The surface covered by this nanobody lay on the growth inhibitor PemK, where a set of strands ran beside a helix. It had a hydrophobic middle, with basic side chains and an acidic loop around the edges.

Target sequence: MALPTPAPGLVISYAYLWRDQAGAGAEEGRKDRPCAIVLTTRDDEGDTVVYVAPITHSRPEGDHTAVALPPGVKRRLGLDAAASWIITRELNRFVWPGYDLRPVSRDKPDVFAWGFLPVELLEAVKRAVAAHQRAKRLRAVDRG

Starting nanobody: EVQLVESGGGLVQAGGSLRLSCVASGINFDSLFMAWYRQPPGNERDWVATIIFGELTYADSVKGRFTVSRDNAKNTLYLQMNSLEPEDTATYYCWDFMQSIWGQGTLVTVSS

A model of the two together, with the target as the first chain:
């Protein structure tokens, strides 16, 4: 089994836990979903820590900062054809590879990532995440 | 147009202290996710410390000796380095996670 090297822009399959579900006491995400790595860093023990933003088919009502995935990008990554958005107002963070990393499909049990976002799209995600942080509205859920 | 500029490096004897500064321009500094790295001569860039969401993490080799702080009014991130050892000799860089930019670096030389 070969795990990918985590890096900003990598789209992984992950059991993302939404902030409001965590606030209500949930400890596990309800389903696996594509998530984009926004940044990687290190913890006090030298382990790689990853921050991810979730990708969803649910159009974000009232959130104009969500970044739409262009259909061409979705095709190149091998994602489904349904309209998708990267949500930038919340993140999950965890020590790589973490317990919630999932295969992209049942018939590819050794594949955990679809590939990288184009640089321009990653930069749009980073700008939106930074804007939420400046406004003191960004939240991160610890997974681990 | 975003720039990071480190300063405060120099020559210091083992056991000494230095405070490094990283001044950011072109953005609101208190909204940035930042880190300090260092590159010893002839070696790869090593992680030193990170500040994200106001939370600080440190490499084991510097924990207890180095402290990160920031002054948002001056758009400045600091690295206070105490009890310096010859192994701390390196060019020190600050890093902005969201802009994916490095500063130019400031050289710290610790003599025995």
């Amino acid at each position: 089994m070969a795990l990918p090297t985590p890096a900003p822009g990598l789209v992984i399959s992950y059991a993302y836990l939404w902030r409001d579900q965590a606030g209500a006491g949930a400890e596990e995400g309800r389903k696996d979903r594509p998530c984009a790595i926004v940044l990687t860093t290190r913890d006090d023990e030298g382990d790689t820590v990853v921050y991810v933003a979730p990708i969803t088919h649910s159009r974000p009502e009232g959130d104009h900062t969500a970044v739409a995935l262009p259909p061409g990008v979705k095709r190149r990554l091998g994602l489904d054809a349904a309209a998708s958005w990267i949500i930038t107002r919340e993140l999950n963070r965890f020590v790589w590879p973490g317990y919630d990393l999932r295969p992209v499909s049942r018939d590819k049990p050794d594949v955990f990532a679809w590939g990288f976002l184009p640089v321009e799209l990653l930069e749009a995600v980073k700008r939106a995440v930074a804007a939420h942080q400046r406004a003191k509205r960004l939240r991160a859920v610890d997974r681990g | 147009e975003v720039q990071l500029v480190e300063s405060g490096g120099g020559l210091v004897q083992a056991g000494g202290s230095l405070r490094l500064s990283c001044v950011a321009s072109g953005i609101n500094f208190d909204s940035l996710f930042m880190a300090w790295y260092r590159q010893p001569p002839g070696n790869e860039r090593d992680w030193v410390a990170t500040i994200i969401f106001g939370e600080l993490t440190y490499a084991d080799s510097v924990k207890g000796r180095f402290t990160v702080s920031r002054d948002n009014a001056k758009n400045t991130l600091y690295l206070q380095m105490n009890s310096l050892e010859p192994e701390d000799t390196a060019t020190y860089y600050c890093w902005d996670f969201m802009q994916s930019i490095w500063g130019q670096g400031t050289l710290v030389t610790v003599s025995s």

All structures here were computed, and every verdict on binding came from a prediction, with nothing measured. Residues are numbered sequentially along each chain, without an antibody scheme. Each round began from the parent sequence, the best design up to that point.

## Round 1

S31L+T57Y brought a large predicted loss. Binder S31 in CDR1 had only grazed target Q133, whereas T57 in CDR2 had hydrogen-bonded to the backbone of target R42 and rested against D43 and D44. The variant could not be placed reliably, and the two changes could not be separated.

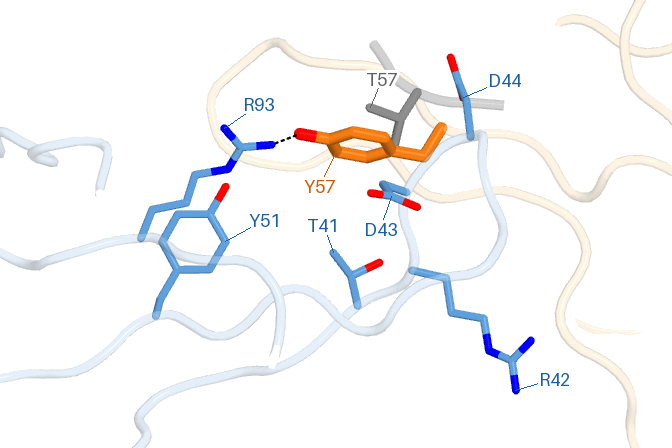
T57Y near target R42, D43 and D44, with the old side chain gray, the new one orange and target residues blue. Each close-up shows one of several predicted models, with close polar atoms joined by dashes; some don't hold up in repeat predictions, and the text doesn't count them.

## Round 2

With S31L+F97Q, predicted affinity was far lower. Binder F97 in CDR3 had covered target L39 and T41, and no dependable complex remained. Polar glutamine plausibly suited that patch poorly, although S31L could also have contributed.

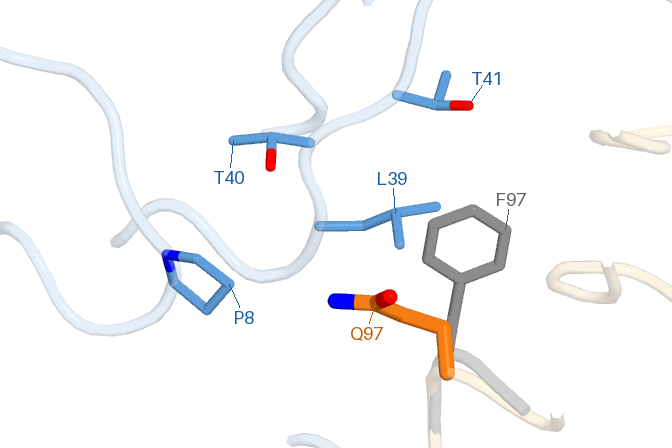
F97Q beside target L39, T40 and T41.

## Round 3

S31P+F33L+S100K made the modelled interaction much weaker. Binder F33 had lain against target L39, Q133 and L138, and binder S100 had hydrogen-bonded to target K126. A lysine there might have repelled K126, but the variant's placement was too uncertain to tell.

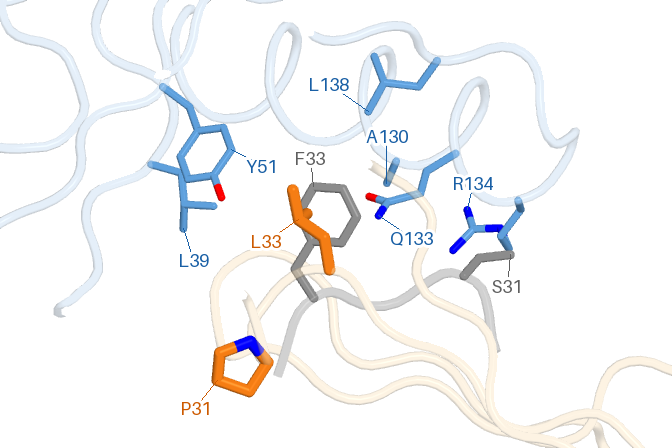
F33L and S31P with target L39, Q133 and L138.

## Round 4

D30R+F53Y+Y58H gave a large predicted loss. Binder D30 had brushed target K136, F53 had sat among target Y51, Q133, L138 and A140, and the backbone of Y58 had hydrogen-bonded to target D44. Positive charge near K136 or a hydroxyl in a mostly nonpolar site might have hurt, though no trustworthy structure emerged to check.

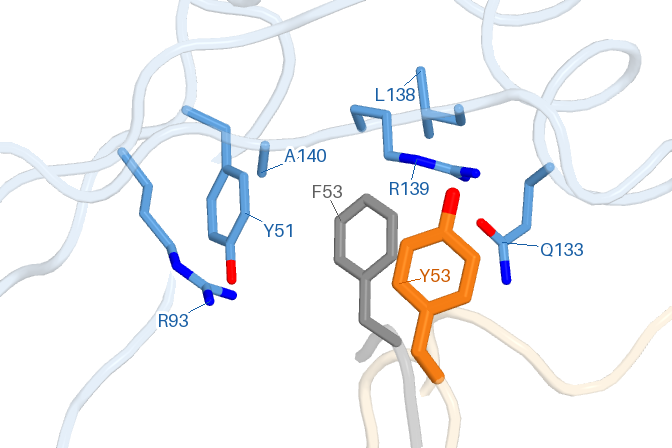
F53Y, overlaid on the parent's pose, with target Y51, Q133, L138 and A140.

## Round 5

F53L alone produced a predicted gain and entered the parent sequence. The leucine in CDR2 kept target Q133 and L138 but gave up Y51 and A140, while binder F33 lost touch with L138. Lost contacts did not explain an improvement; perhaps the smaller hydrophobic side chain fitted with less strain.

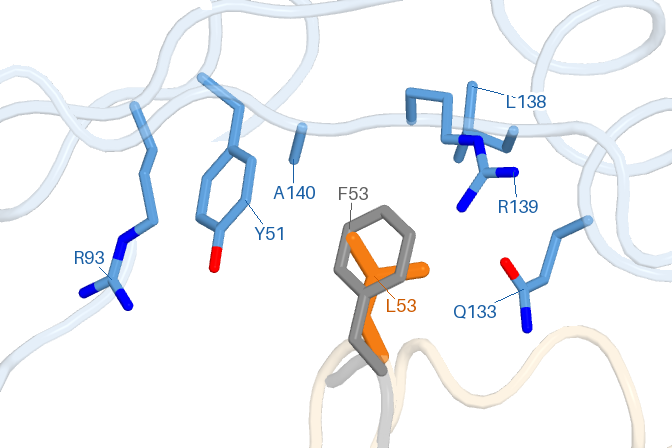
F53L among target Y51, Q133, L138 and A140.

## Round 6

Predicted affinity fell sharply with I52F+T57I+Y58F. Binder I52 had nestled against target L39, T41 and Y51, where a rigid ring may have been too bulky. The hydroxyls of binder T57 and Y58 went too, and without a credible complex the cause stayed open.

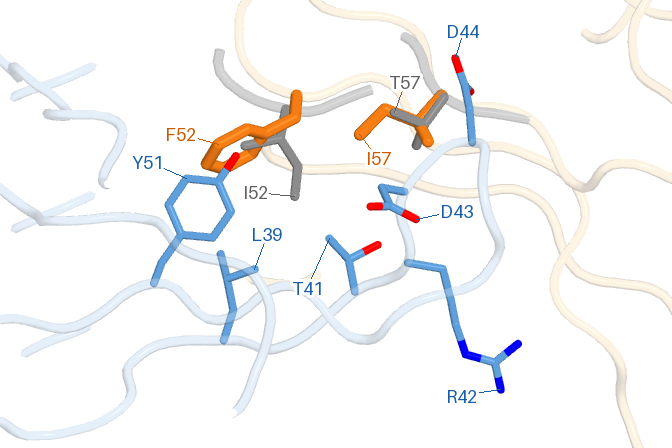
I52F and T57I, overlaid on the parent's pose, with target L39, T41, D43 and Y51.

## Round 7

N28Q+F33W+I52V left the modelled interaction far weaker. Binder Q28 largely let go of target R134, and V52 no longer reached target T41. Binder W33 added contacts with target V129 and L138, but binder M98 lost target V38 and L39, and T50 lost its packing against target T41. The large indole may have crowded its neighbours, though it was not tested alone.

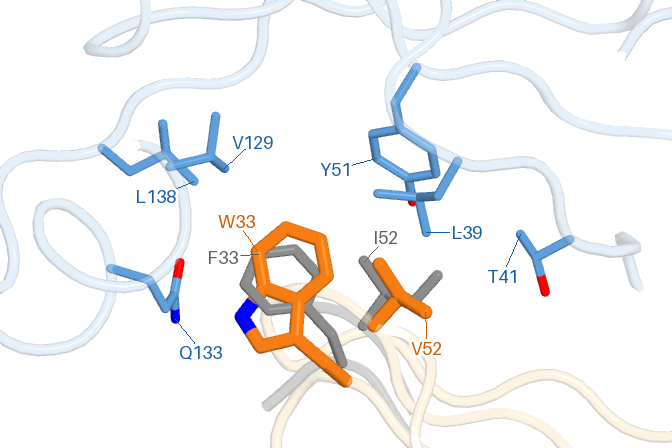
F33W and I52V with target L39, Y51, V129 and L138.

## Round 8

L32H+L53F caused a large predicted loss, with no reliable binding mode. Restoring F53 made this the starting nanobody plus L32H, which implicated the histidine. Binder L32 had scarcely met target Q133, so direct contacts offered little explanation.

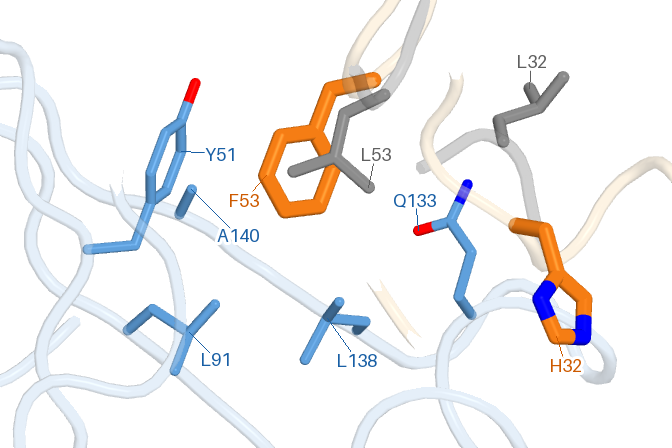
L53F and L32H near target Y51, Q133 and L138.

## Round 9

For F33L+L56Q+T57N, predicted affinity was much lower. The nanobody shifted: its L33 only skimmed target L39, Q56 stayed peripheral, and N57 hydrogen-bonded to target D44 instead of the R42 backbone. Binder W47 and T50 lost target R42 and T41, respectively. New contacts, including a salt bridge from binder D30 to target R134, apparently could not make up for that grip on the strand.

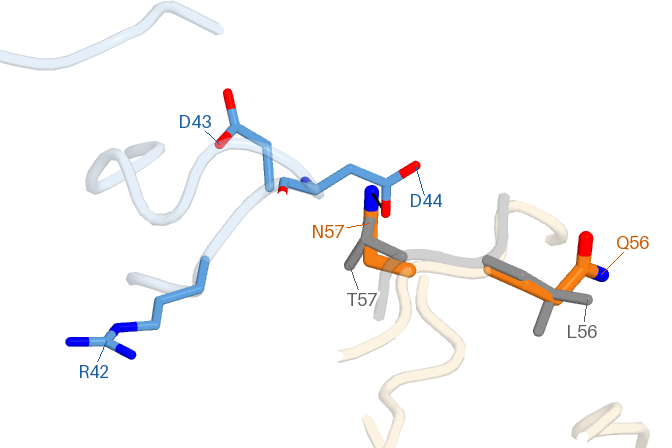
T57N and L56Q beside target R42, D43 and D44.

## Round 10

F33P left predicted affinity about level and was not kept. The proline still touched target L39 but not Q133, while binder S31 gained hydrogen bonds to target Q133 and K136. Those bonds may have compensated, suggesting that an aromatic ring was dispensable here.

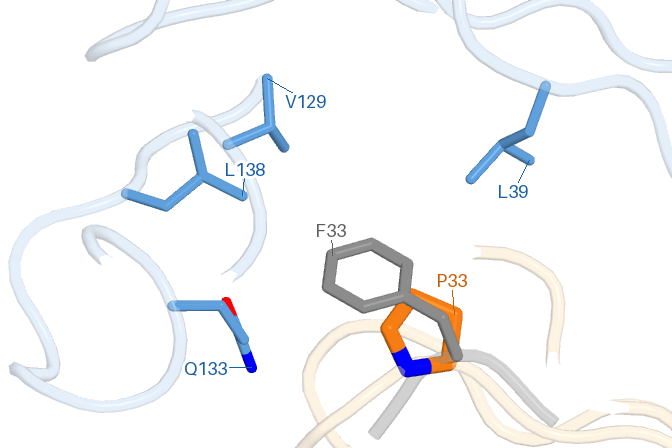
F33P with target L39, V129, Q133 and L138.

## Round 11

N28D+F33Y+I52F weakened the modelled interaction greatly, leaving no convincing placement. Binder N28 had leaned on target R134, and binder F33 and I52 had shared target L39. Enlarging both could have overfilled that space, consistent with the earlier I52F variant.

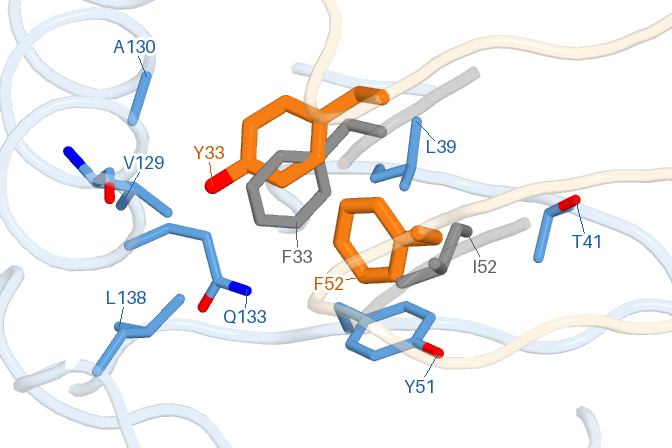
F33Y and I52F around target L39, T41, Y51 and Q133.

## Round 12

I52V+E55K raised predicted affinity, and both changes joined the parent sequence. Binder V52 kept target L39 and Y51 while releasing T41. Binder E55 had formed a salt bridge with target R93, whereas K55 put a like charge beside it. Neither contact change explained the gain, but valine's presence here suggested that N28Q or F33W had driven the loss in round 7.

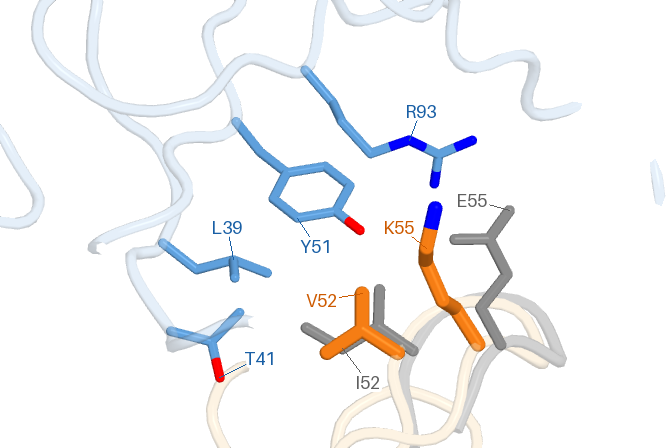
I52V and E55K with target L39, T41, Y51 and R93.

## Round 13

The single change M98Q led to a large predicted loss. Binder M98 in CDR3 had spanned target V38 and L39 on the strand and K126 and A130 on the helix. Glutamine is similar in size, so the lack of a well-defined complex probably reflected the cost of burying its polar amide.

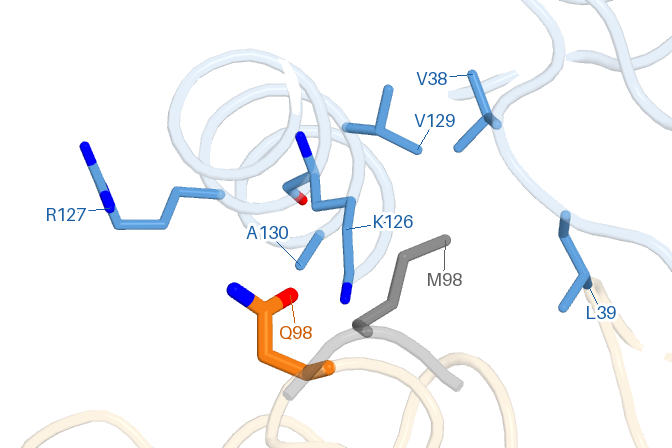
M98Q among target V38, L39, K126 and A130.

## Round 14

V52L+L53Q+T57H sent predicted affinity far lower. Binder V52 had touched target L39 and Y51, L53 had met target Q133 and L138, and T57 had adjoined the acidic loop. Added bulk at 52 or 57, or polarity at 53, could each explain why the variant found no clear position.

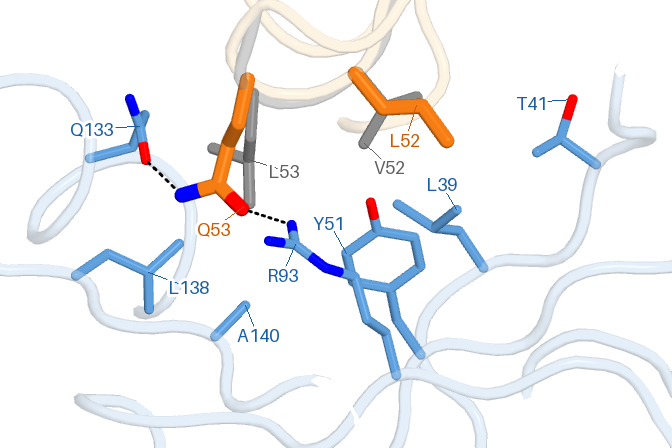
L53Q and V52L near target L39, Y51, Q133 and L138.

## Round 15

L32D+T57A+Q99F made the modelled interaction stronger and became the parent sequence. Binder D32 added a hydrogen bond to target Q133. Binder A57 kept only target D43, so threonine's bond to the R42 backbone appeared expendable. Binder F99 made no lasting target contact, while K55 gained a salt bridge with target D142 and M98 reached target V129. No single change could be credited.

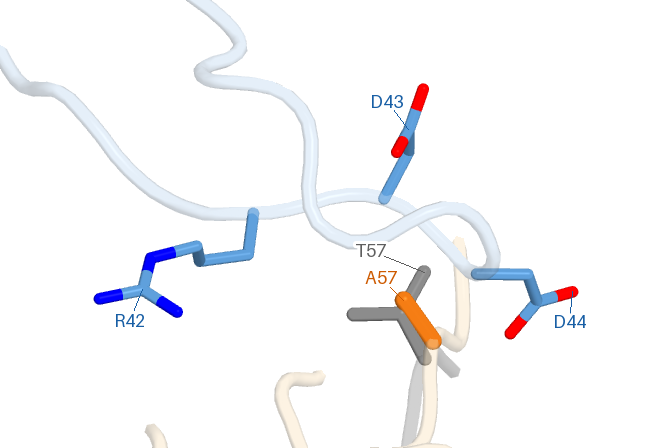
T57A beside target R42, D43 and D44.

## Round 16

With K55R, the modelled interaction was essentially unchanged, and the parent sequence stood. Arginine, like lysine, lay against target R93 and paired with D142, suggesting that either long, basic side chain served.

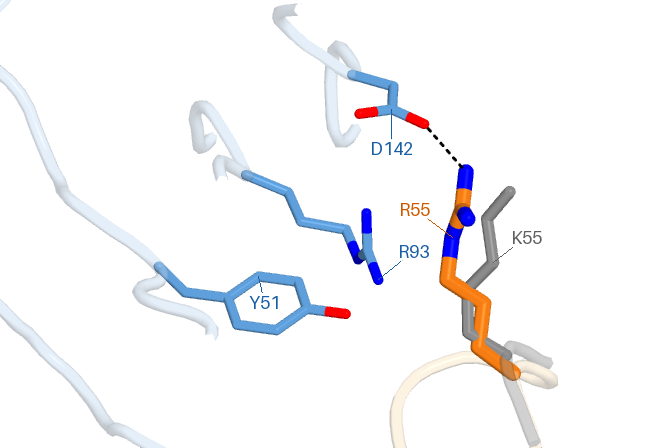
K55R with target Y51, R93 and D142.

## What the predictions favored

The best design came from round 15 and carried L32D+I52V+F53L+E55K+T57A+Q99F, a large predicted gain over the start.

Final sequence: EVQLVESGGGLVQAGGSLRLSCVASGINFDSDFMAWYRQPPGNERDWVATIVLGKLAYADSVKGRFTVSRDNAKNTLYLQMNSLEPEDTATYYCWDFMFSIWGQGTLVTVSS

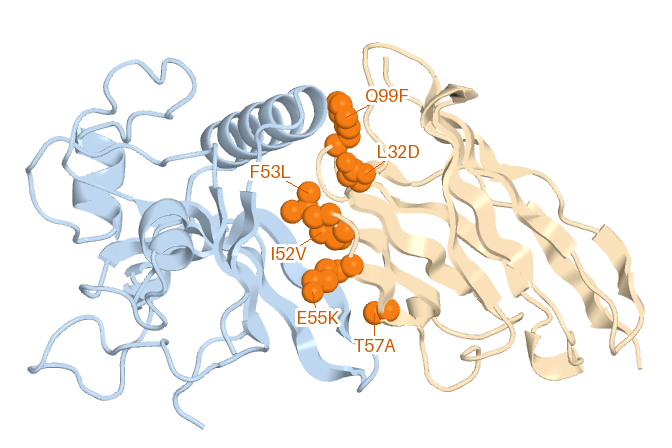
The whole final complex, with the target pale blue, the binder pale orange and side chains that differ from the start as orange spheres.

The predictions favored moderately sized hydrophobic side chains over the target's middle. Binder M98, between strand and helix, had the clearest support. Binder F33, V52 and F97 surrounded target L39, with proline tolerated at 33, and leucine outperformed phenylalanine at 53.

Around that core, the favored design had hydrogen bonds from binder D32 to target Q133, T50 to target T41 and S100 to target K126. It accepted lysine or arginine at 55, near target D142, and a small residue at 57.

The changes most clearly disfavored were glutamine at binder 98 and histidine at 32. Aromatics at 52, larger rings at 33, glutamine at 53 or 97, and anything bigger than threonine at 57 also accompanied predicted losses, though always alongside other changes.